Mutating a nanobody against micrococcal nuclease

The target is micrococcal nuclease from Flavobacterium.

Target sequence: MKKNLLLLFLVFASVVSAQEATPTIENINSFEGKTITICEKVTGVHETKGENVILNFGKAYPNNAFSIIIFKRDREKFSYNPLEFLNEKTICITGTVIMYKGKPEIVIKYESEIVIK

Starting nanobody, numbered sequentially rather than by an antibody scheme: EVQLVESGGGVVQPGGSLRLSCAASGSTFTILNSAWYRQAPGKQRELVALIQPTGNTASADSVKGRFTISRVNAKDTVYLQMNSLRPEDTALYYCYMSVLLRGRPEKYWGQGTLVTVSS

Computed backbone of the complex, before any changes:
Amino acid sequence: MKKNLLLLFLVFASVVSAQEATPTIENINSFEGKTITICEKVTGVHETKGENVILNFGKAYPNNAFSIIIFKRDREKFSYNPLEFLNEKTICITGTVIMYKGKPEIVIKYESEIVIK
Amino acid sequence: EVQLVESGGGVVQPGGSLRLSCAASGSTFTILNSAWYRQAPGKQRELVALIQPTGNTASADSVKGRFTISRVNAKDTVYLQMNSLRPEDTALYYCYMSVLLRGRPEKYWGQGTLVTVSS
Repeated sequence: MKKNLLLLFLVFASVVSAQEATPTIENINSFEGKTITICEKVTGVHETKGENVILNFGKAYPNNAFSIIIFKRDREKFSYNPLEFLNEKTICITGTVIMYKGKPEIVIKYESEIVIK
Repeated sequence: EVQLVESGGGVVQPGGSLRLSCAASGSTFTILNSAWYRQAPGKQRELVALIQPTGNTASADSVKGRFTISRVNAKDTVYLQMNSLRPEDTALYYCYMSVLLRGRPEKYWGQGTLVTVSS
């Protein structure tokens, strides 16, 4: 009885692992609504009129694969200026993928959601 | 609540080295990010190097390969090893830490330590 429960648990763990691909620029569209960690090089930076910071990944805007946005109120809590410091760096971003105007976007509220490589 | 005390600044010739130290003390806190900033006369304060809670580090392009940030958690102390110093590195160097204090992120700055690189 206990050995069969352990085998079922191992099979369940294996199935869960096999069902998820690592998020990349090429597959991020399939992660809408999911919280992921994706590690990519920042390829462009932009400040909106409202002083929000947008980081673009993949090809140059407007053909970028995805973006992150840091709203002004959250940007002010950062230890550094993400508009200046993160361009051309490889960073790992943890957050929930949403679709905004047909492109994947991740809203970042805390600087701990960005790990700089 | 938390105090940052910098040391290690001074006068050094071009090509020389200095090691800056910044010790945090005060109420119970957890250090999140630690960083060194600098401000040269007539210039804006700029980030020089950052160390994240994960141990990951990043530095400004102007000091890449010459400056190394490190941390000793048991001492609540962050260091900046500055090698191959140039006259353009002359500035007031500030320690910065973000800390978790009573469940809230708080930001602290040191008083600054002067680094002068001259012949």

All structures and binding outcomes here are computed predictions, not measurements.

Is binding predicted to be tighter or looser after the binder mutation L50→I?

Result: Much looser. In the parent, the best design so far, L50 of CDR2 rests against the target's Y80 and F85. With isoleucine, no reliable complex emerges. The two side chains are equally large and similarly greasy, so shape is the likely issue: isoleucine branches next to the backbone and may fit these rings poorly.

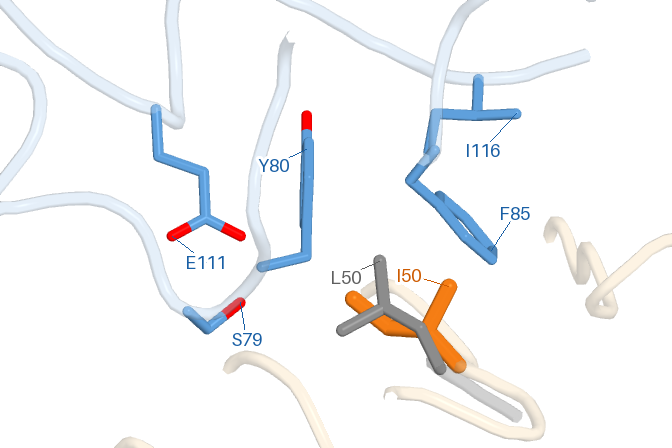
L50→I near target Y80 and F85, with the old side chain gray, the new one orange and target residues blue. Each close-up shows one of several predicted models, with close polar atoms joined by dashes; only those that persist from model to model count as bonds in the text.

A quick check on Q52→F + S98→Q: predicted gain, loss or wash?

Result: A large loss, with no dependable pose. The binder's Q52, in CDR2, hydrogen-bonds to the backbone of target strand residues I114 and I116 and lies against V115 and I116. Phenylalanine cannot make such bonds. In CDR3, glutamine may overreach where S98 bonds to target S79. Either mutation could be responsible.

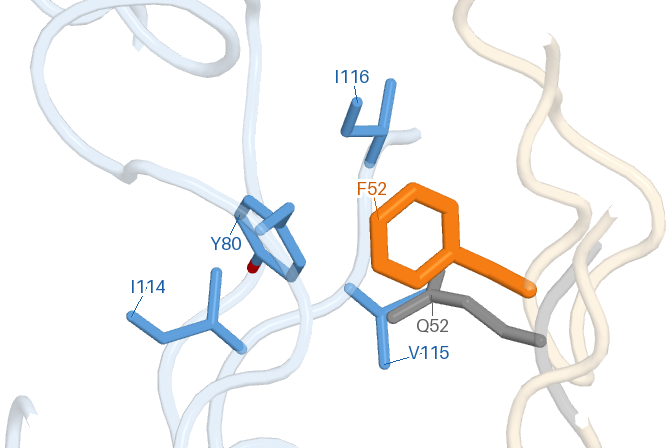
Q52→F beside target I114, V115 and I116.

Suppose N33→S + A58→F were present. Would we expect a poorer binder?

Result: Yes, a far poorer one, whose placement is uncertain. N33 in CDR1 hydrogen-bonds to target S79 and E111, which a shorter serine may struggle to reach. A58 in CDR2 sits against target F85 and I116, where a ring may not fit.

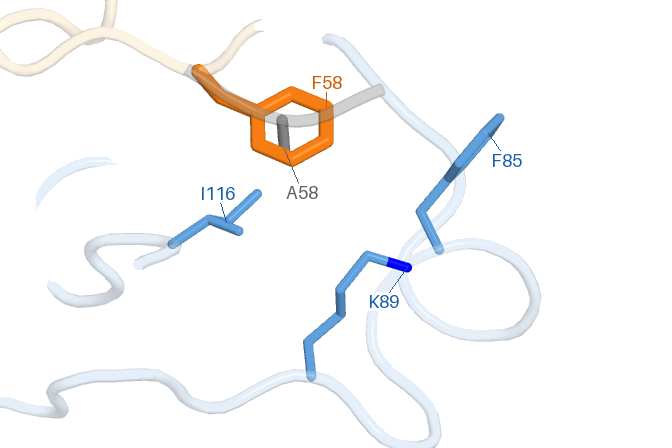
A58→F among target F85, K89 and I116.

Would the A58→G variant be predicted to bind less well than the parent?

Result: No, far better, and it becomes the parent. Glycine only grazes target F85, K89 and I116, giving up alanine's packing, but the binder's neighboring S59 gains a backbone hydrogen bond to target K89. Removing the methyl group probably lets this stretch settle closer to the target or bend more freely.

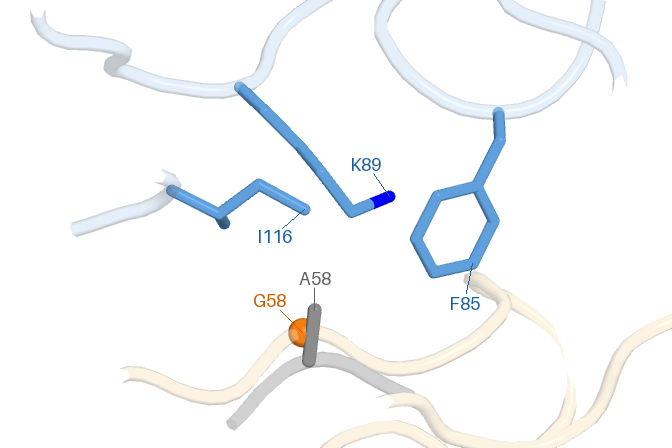
A58→G with target F85, K89 and I116.

Could T57→L + S59→W give the binder a tighter predicted hold?

Result: No, a much looser one, without a trustworthy pose. In CDR2, T57 only brushes target I116 and K117, and S59 reaches target K89 through a backbone bond. Tryptophan could in principle keep that bond, but added bulk on either side of the glycine may disturb the close approach.

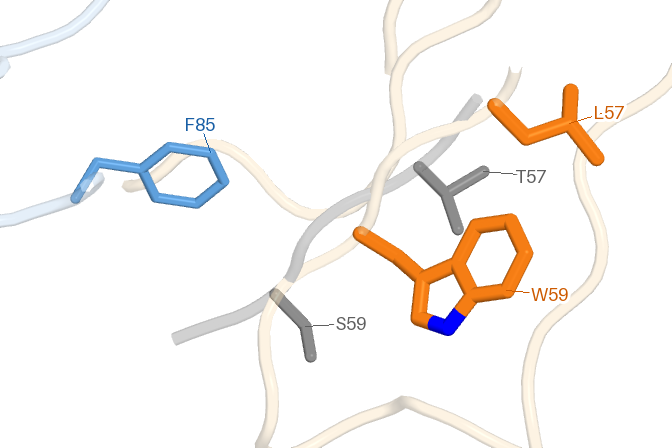
T57→L + S59→W, shown with target F85.

Suppose we swap in N33→F + L50→K. Is that a predicted upgrade?

Result: No, a steep downgrade, and the binder finds no convincing position. Phenylalanine cannot replace N33's hydrogen bonds to target S79 and E111. Lysine brings a charge to where leucine met the target's Y80 and F85 rings. Both look costly, though the pair cannot tell us which costs more.

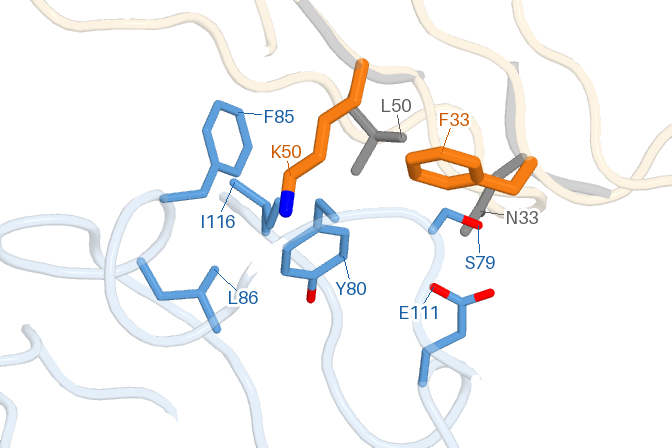
N33→F + L50→K laid onto the parent's pose, near target S79, Y80, F85 and E111.

Should we expect tighter or looser binding after L50→P + N56→Y?

Result: Far looser, with the complex unresolved. Proline lacks leucine's reach toward target Y80 and F85 and may distort the binder's backbone. Tyrosine replaces the compact amide of N56 in CDR2, which lies against target V115 and I116 and hydrogen-bonds to the latter's backbone.

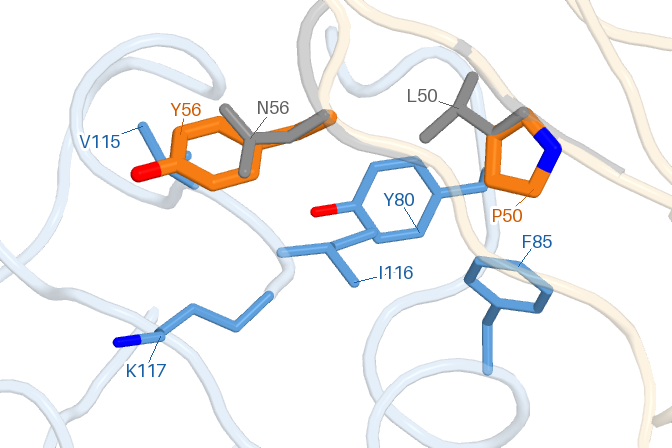
L50→P + N56→Y laid onto the parent's pose, with target Y80, F85, V115 and I116.

What does N56→E + T57→P predict: gain, loss or wash?

Result: A heavy loss, and no credible pose. Glutamate is longer than asparagine, and its charged carboxylate cannot donate a hydrogen bond to the backbone of target I116. T57 has little contact to lose, but proline there could reshape CDR2.

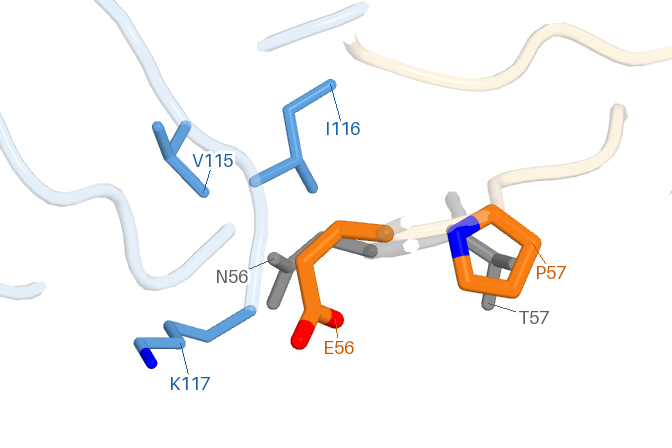
N56→E + T57→P near target V115, I116 and K117.

With L50→I + Y96→N in place, would the modelled binder be poorer?

Result: Yes, much poorer, with no secure placement. Y96 in CDR3 both leans on target S79 and hydrogen-bonds to it, and asparagine may be too short for that job. But L50→I alone already disrupted the starting design, so we learn little about position 96.

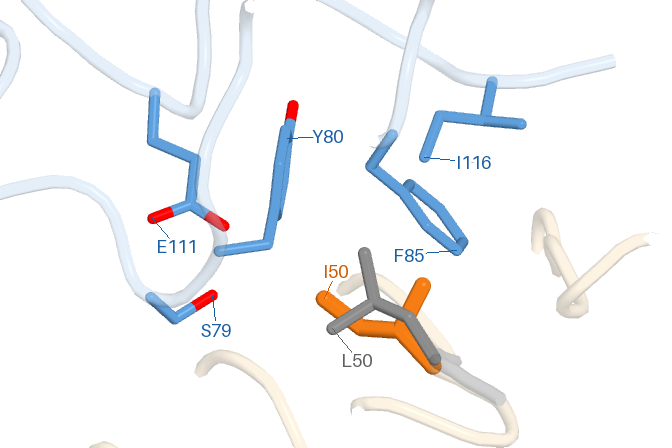
L50→I near target Y80, F85 and I116.

Would S59→Q + Y96→W be expected to bind less well than the parent?

Result: Yes, far less well, and its pose is in doubt. Tryptophan stays aromatic but is bulkier than the tyrosine against target S79. Glutamine lengthens a residue whose bond to target K89 needs only backbone. Crowding at either site is plausible.

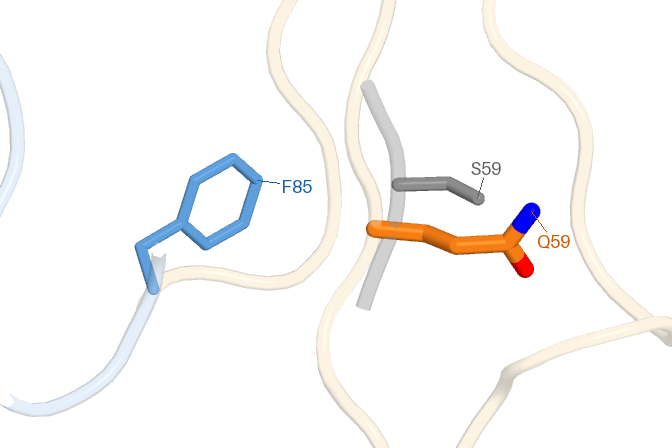
S59→Q, shown with target F85.

Could Y96→R tighten the predicted hold?

Result: No, it loosens it. Arginine hydrogen-bonds to the backbone of target S79 but loses tyrosine's packing against that residue. The binder's N33 also stops packing there, while its K107 starts to. A flexible, charged chain seems a poor substitute for a flat ring, even with a hydrogen bond on offer.

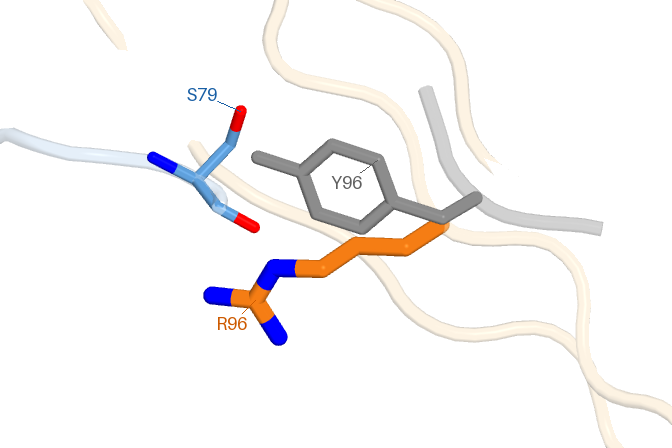
Y96→R beside target S79.

If we swap in Q52→Y + N56→F, is an upgrade predicted?

Result: No, a severe downgrade, leaving no reliable complex. Rings might seem good partners for the target's greasy V115 and I116. Yet the amides they replace also bond to the backbone of target I114 and I116, so this strand probably needs polar partners as well as packing.

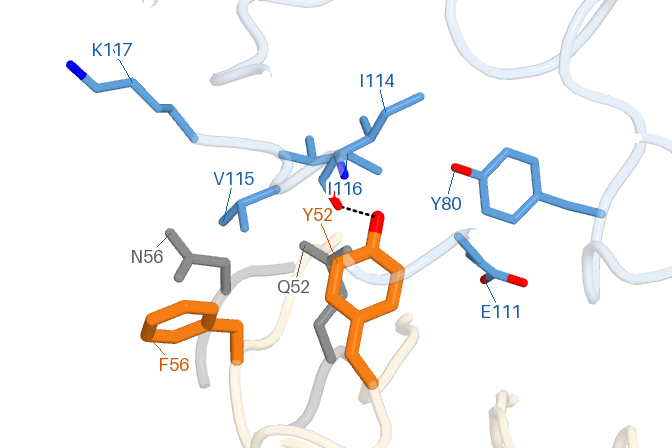
Q52→Y + N56→F along target I114, V115, I116 and K117.

Is the computed binding tighter or looser after K107→A?

Result: Looser. In the parent, K107 of CDR3 hydrogen-bonds to the backbone of target F78, whereas alanine keeps no lasting contact. With only one mutation involved, we can reasonably infer that lysine's long reach and amino group contribute.

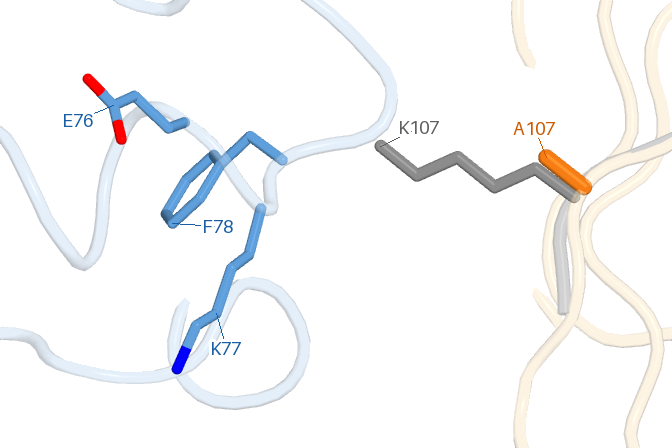
K107→A near target E76, K77 and F78.

How about Q52→P + S98→T: predicted gain, loss or wash?

Result: A large loss, with no settled pose. Proline removes the amide that bonds to the backbone of target I114 and I116, and it constrains CDR2. S98 now only skims target S79 and E111, so threonine looks the milder change, but it is not tested alone.

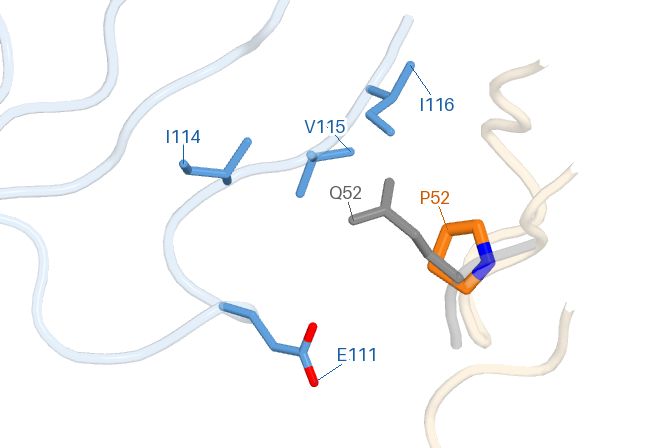
Q52→P laid onto the parent's pose, near target I114, V115 and I116.

Suppose the binder carried N56→Y + K107→Y. Would it be predicted to be poorer?

Result: Yes, far poorer, and the pose shifts. Y56 lies against target I116 and K117, and Y107 against target K77, but the hydrogen bonds to the backbone of target I116 and F78 that these positions made are gone. So is binder S59's bond to target K89. New bonds, from binder Y96 to the target's K77 backbone and binder S98 to target E111, apparently do not compensate.

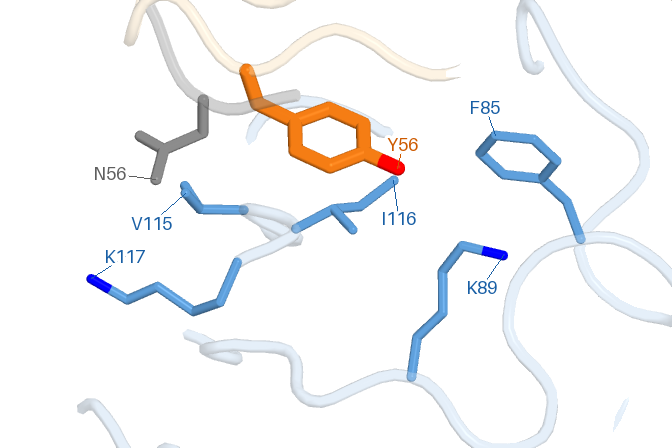
N56→Y near target V115, I116 and K117.

Would the S98→D variant be expected to bind less well than the parent?

Result: Yes, much less well, with no believable pose. Serine makes only faint contact with target S79 and E111, but aspartate would put a negative charge near that glutamate. Repulsion is a likely explanation. A position that contributes little can still do harm.

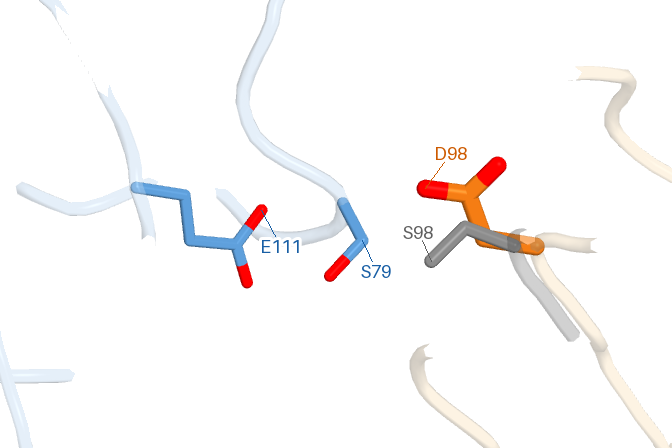
S98→D beside target S79 and E111.

Could Y96→F + G103→R give a tighter hold in the prediction?

Result: Yes, a tighter hold, and both mutations enter the parent. Phenylalanine keeps the ring against target S79 and drops the hydrogen bond, which suggests the hydroxyl is dispensable. Position 103 in CDR3 has no persistent target contact before or after. The contacts do not explain the gain, and neither mutation can claim it alone.

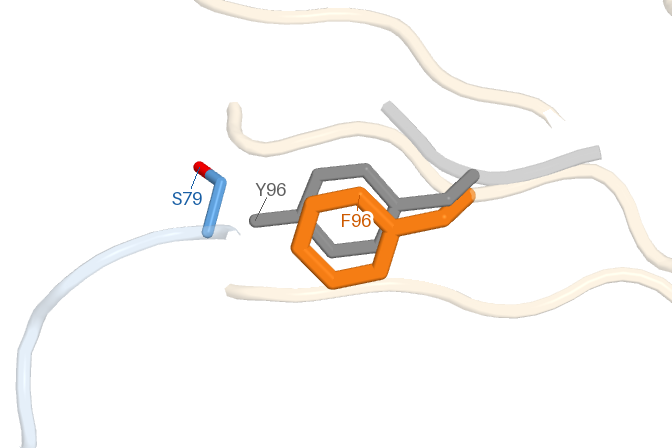
Y96→F beside target S79.

Suppose we swap in G58→V + F96→Y. Would we expect an upgrade?

Result: No, a major downgrade, and the pose becomes unreliable. Tyrosine at 96 sat against target S79 in earlier parents, so suspicion falls mainly on valine. A branched side chain facing target F85 and I116 may block the approach that glycine allows, consistent with even alanine doing worse there.

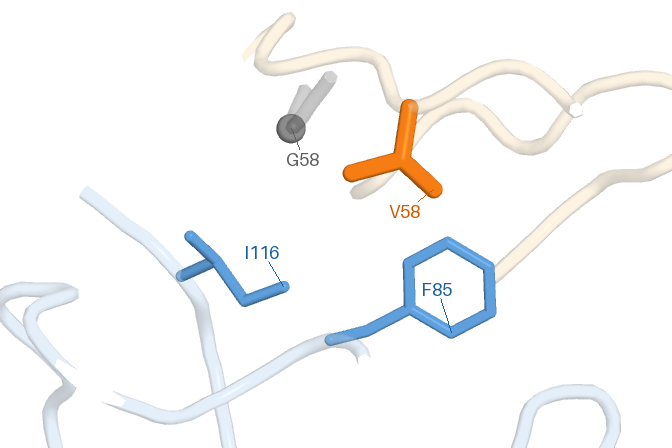
G58→V near target F85 and I116.

Is binding predicted to be tighter or looser after N33→T + R104→E?

Result: Tighter, and both mutations are kept. Threonine still rests on target S79 and hydrogen-bonds to target E111, though asparagine's bond to S79 is lost. The binder's L50 adds packing against target I116. Position 104 in CDR3 reverses its charge but has no lasting target contact in either form. The extra packing may help, but we cannot divide the credit between the mutations.

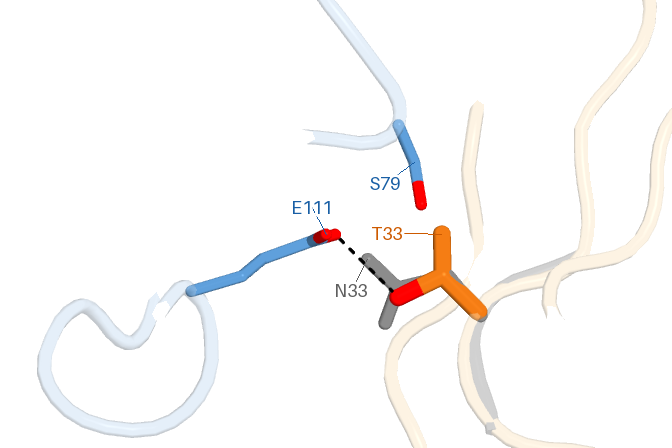
N33→T beside target S79 and E111.

The best design overall carries N33→T + A58→G + Y96→F + G103→R + R104→E. It is predicted to bind far better than the starting nanobody, and its interface is modelled with confidence.

Final sequence: EVQLVESGGGVVQPGGSLRLSCAASGSTFTILTSAWYRQAPGKQRELVALIQPTGNTGSADSVKGRFTISRVNAKDTVYLQMNSLRPEDTALYYCFMSVLLRREPEKYWGQGTLVTVSS

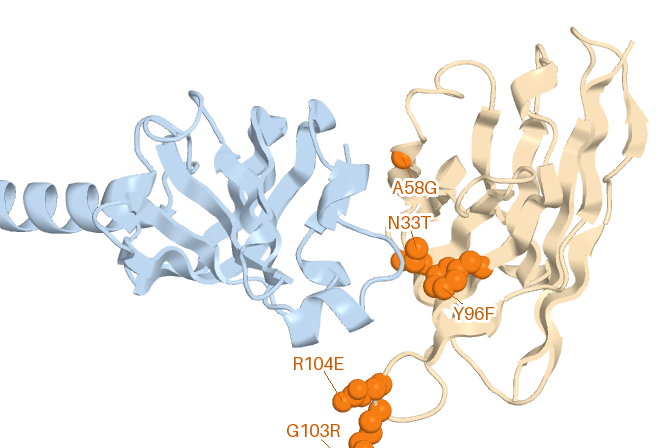
The whole final complex, with the target pale blue, the binder pale orange and side chains that differ from the start as orange spheres.

So what does this target want from a binder? Against its Y80 and F85, the predictions favor leucine at binder position 50, alongside the framework's L47, which is never varied. Along its strand from I114 to I116, they favor the amides of binder Q52 and N56, which combine packing with hydrogen bonds to the target's backbone. At binder position 58 they favor glycine, which appears to let the backbone of S59 reach target K89.

Around target S79, the favored arrangement has a phenyl ring at binder position 96, a small polar residue such as threonine at 33 that also bonds to target E111, and the untouched framework Y37 bonding to the S79 backbone. Binder K107 supplies a long hydrogen-bond donor for the backbone of target E76 and F78.

The clearest things to avoid in the binder, from single mutations, are isoleucine at 50, arginine at 96, aspartate at 98 and alanine at 107. Paired mutations also argue, less firmly, against rings or prolines in the contacting part of CDR2 and against bulk at 58. On this surface, the predictions favor close fit and preserved backbone hydrogen bonds over larger side chains.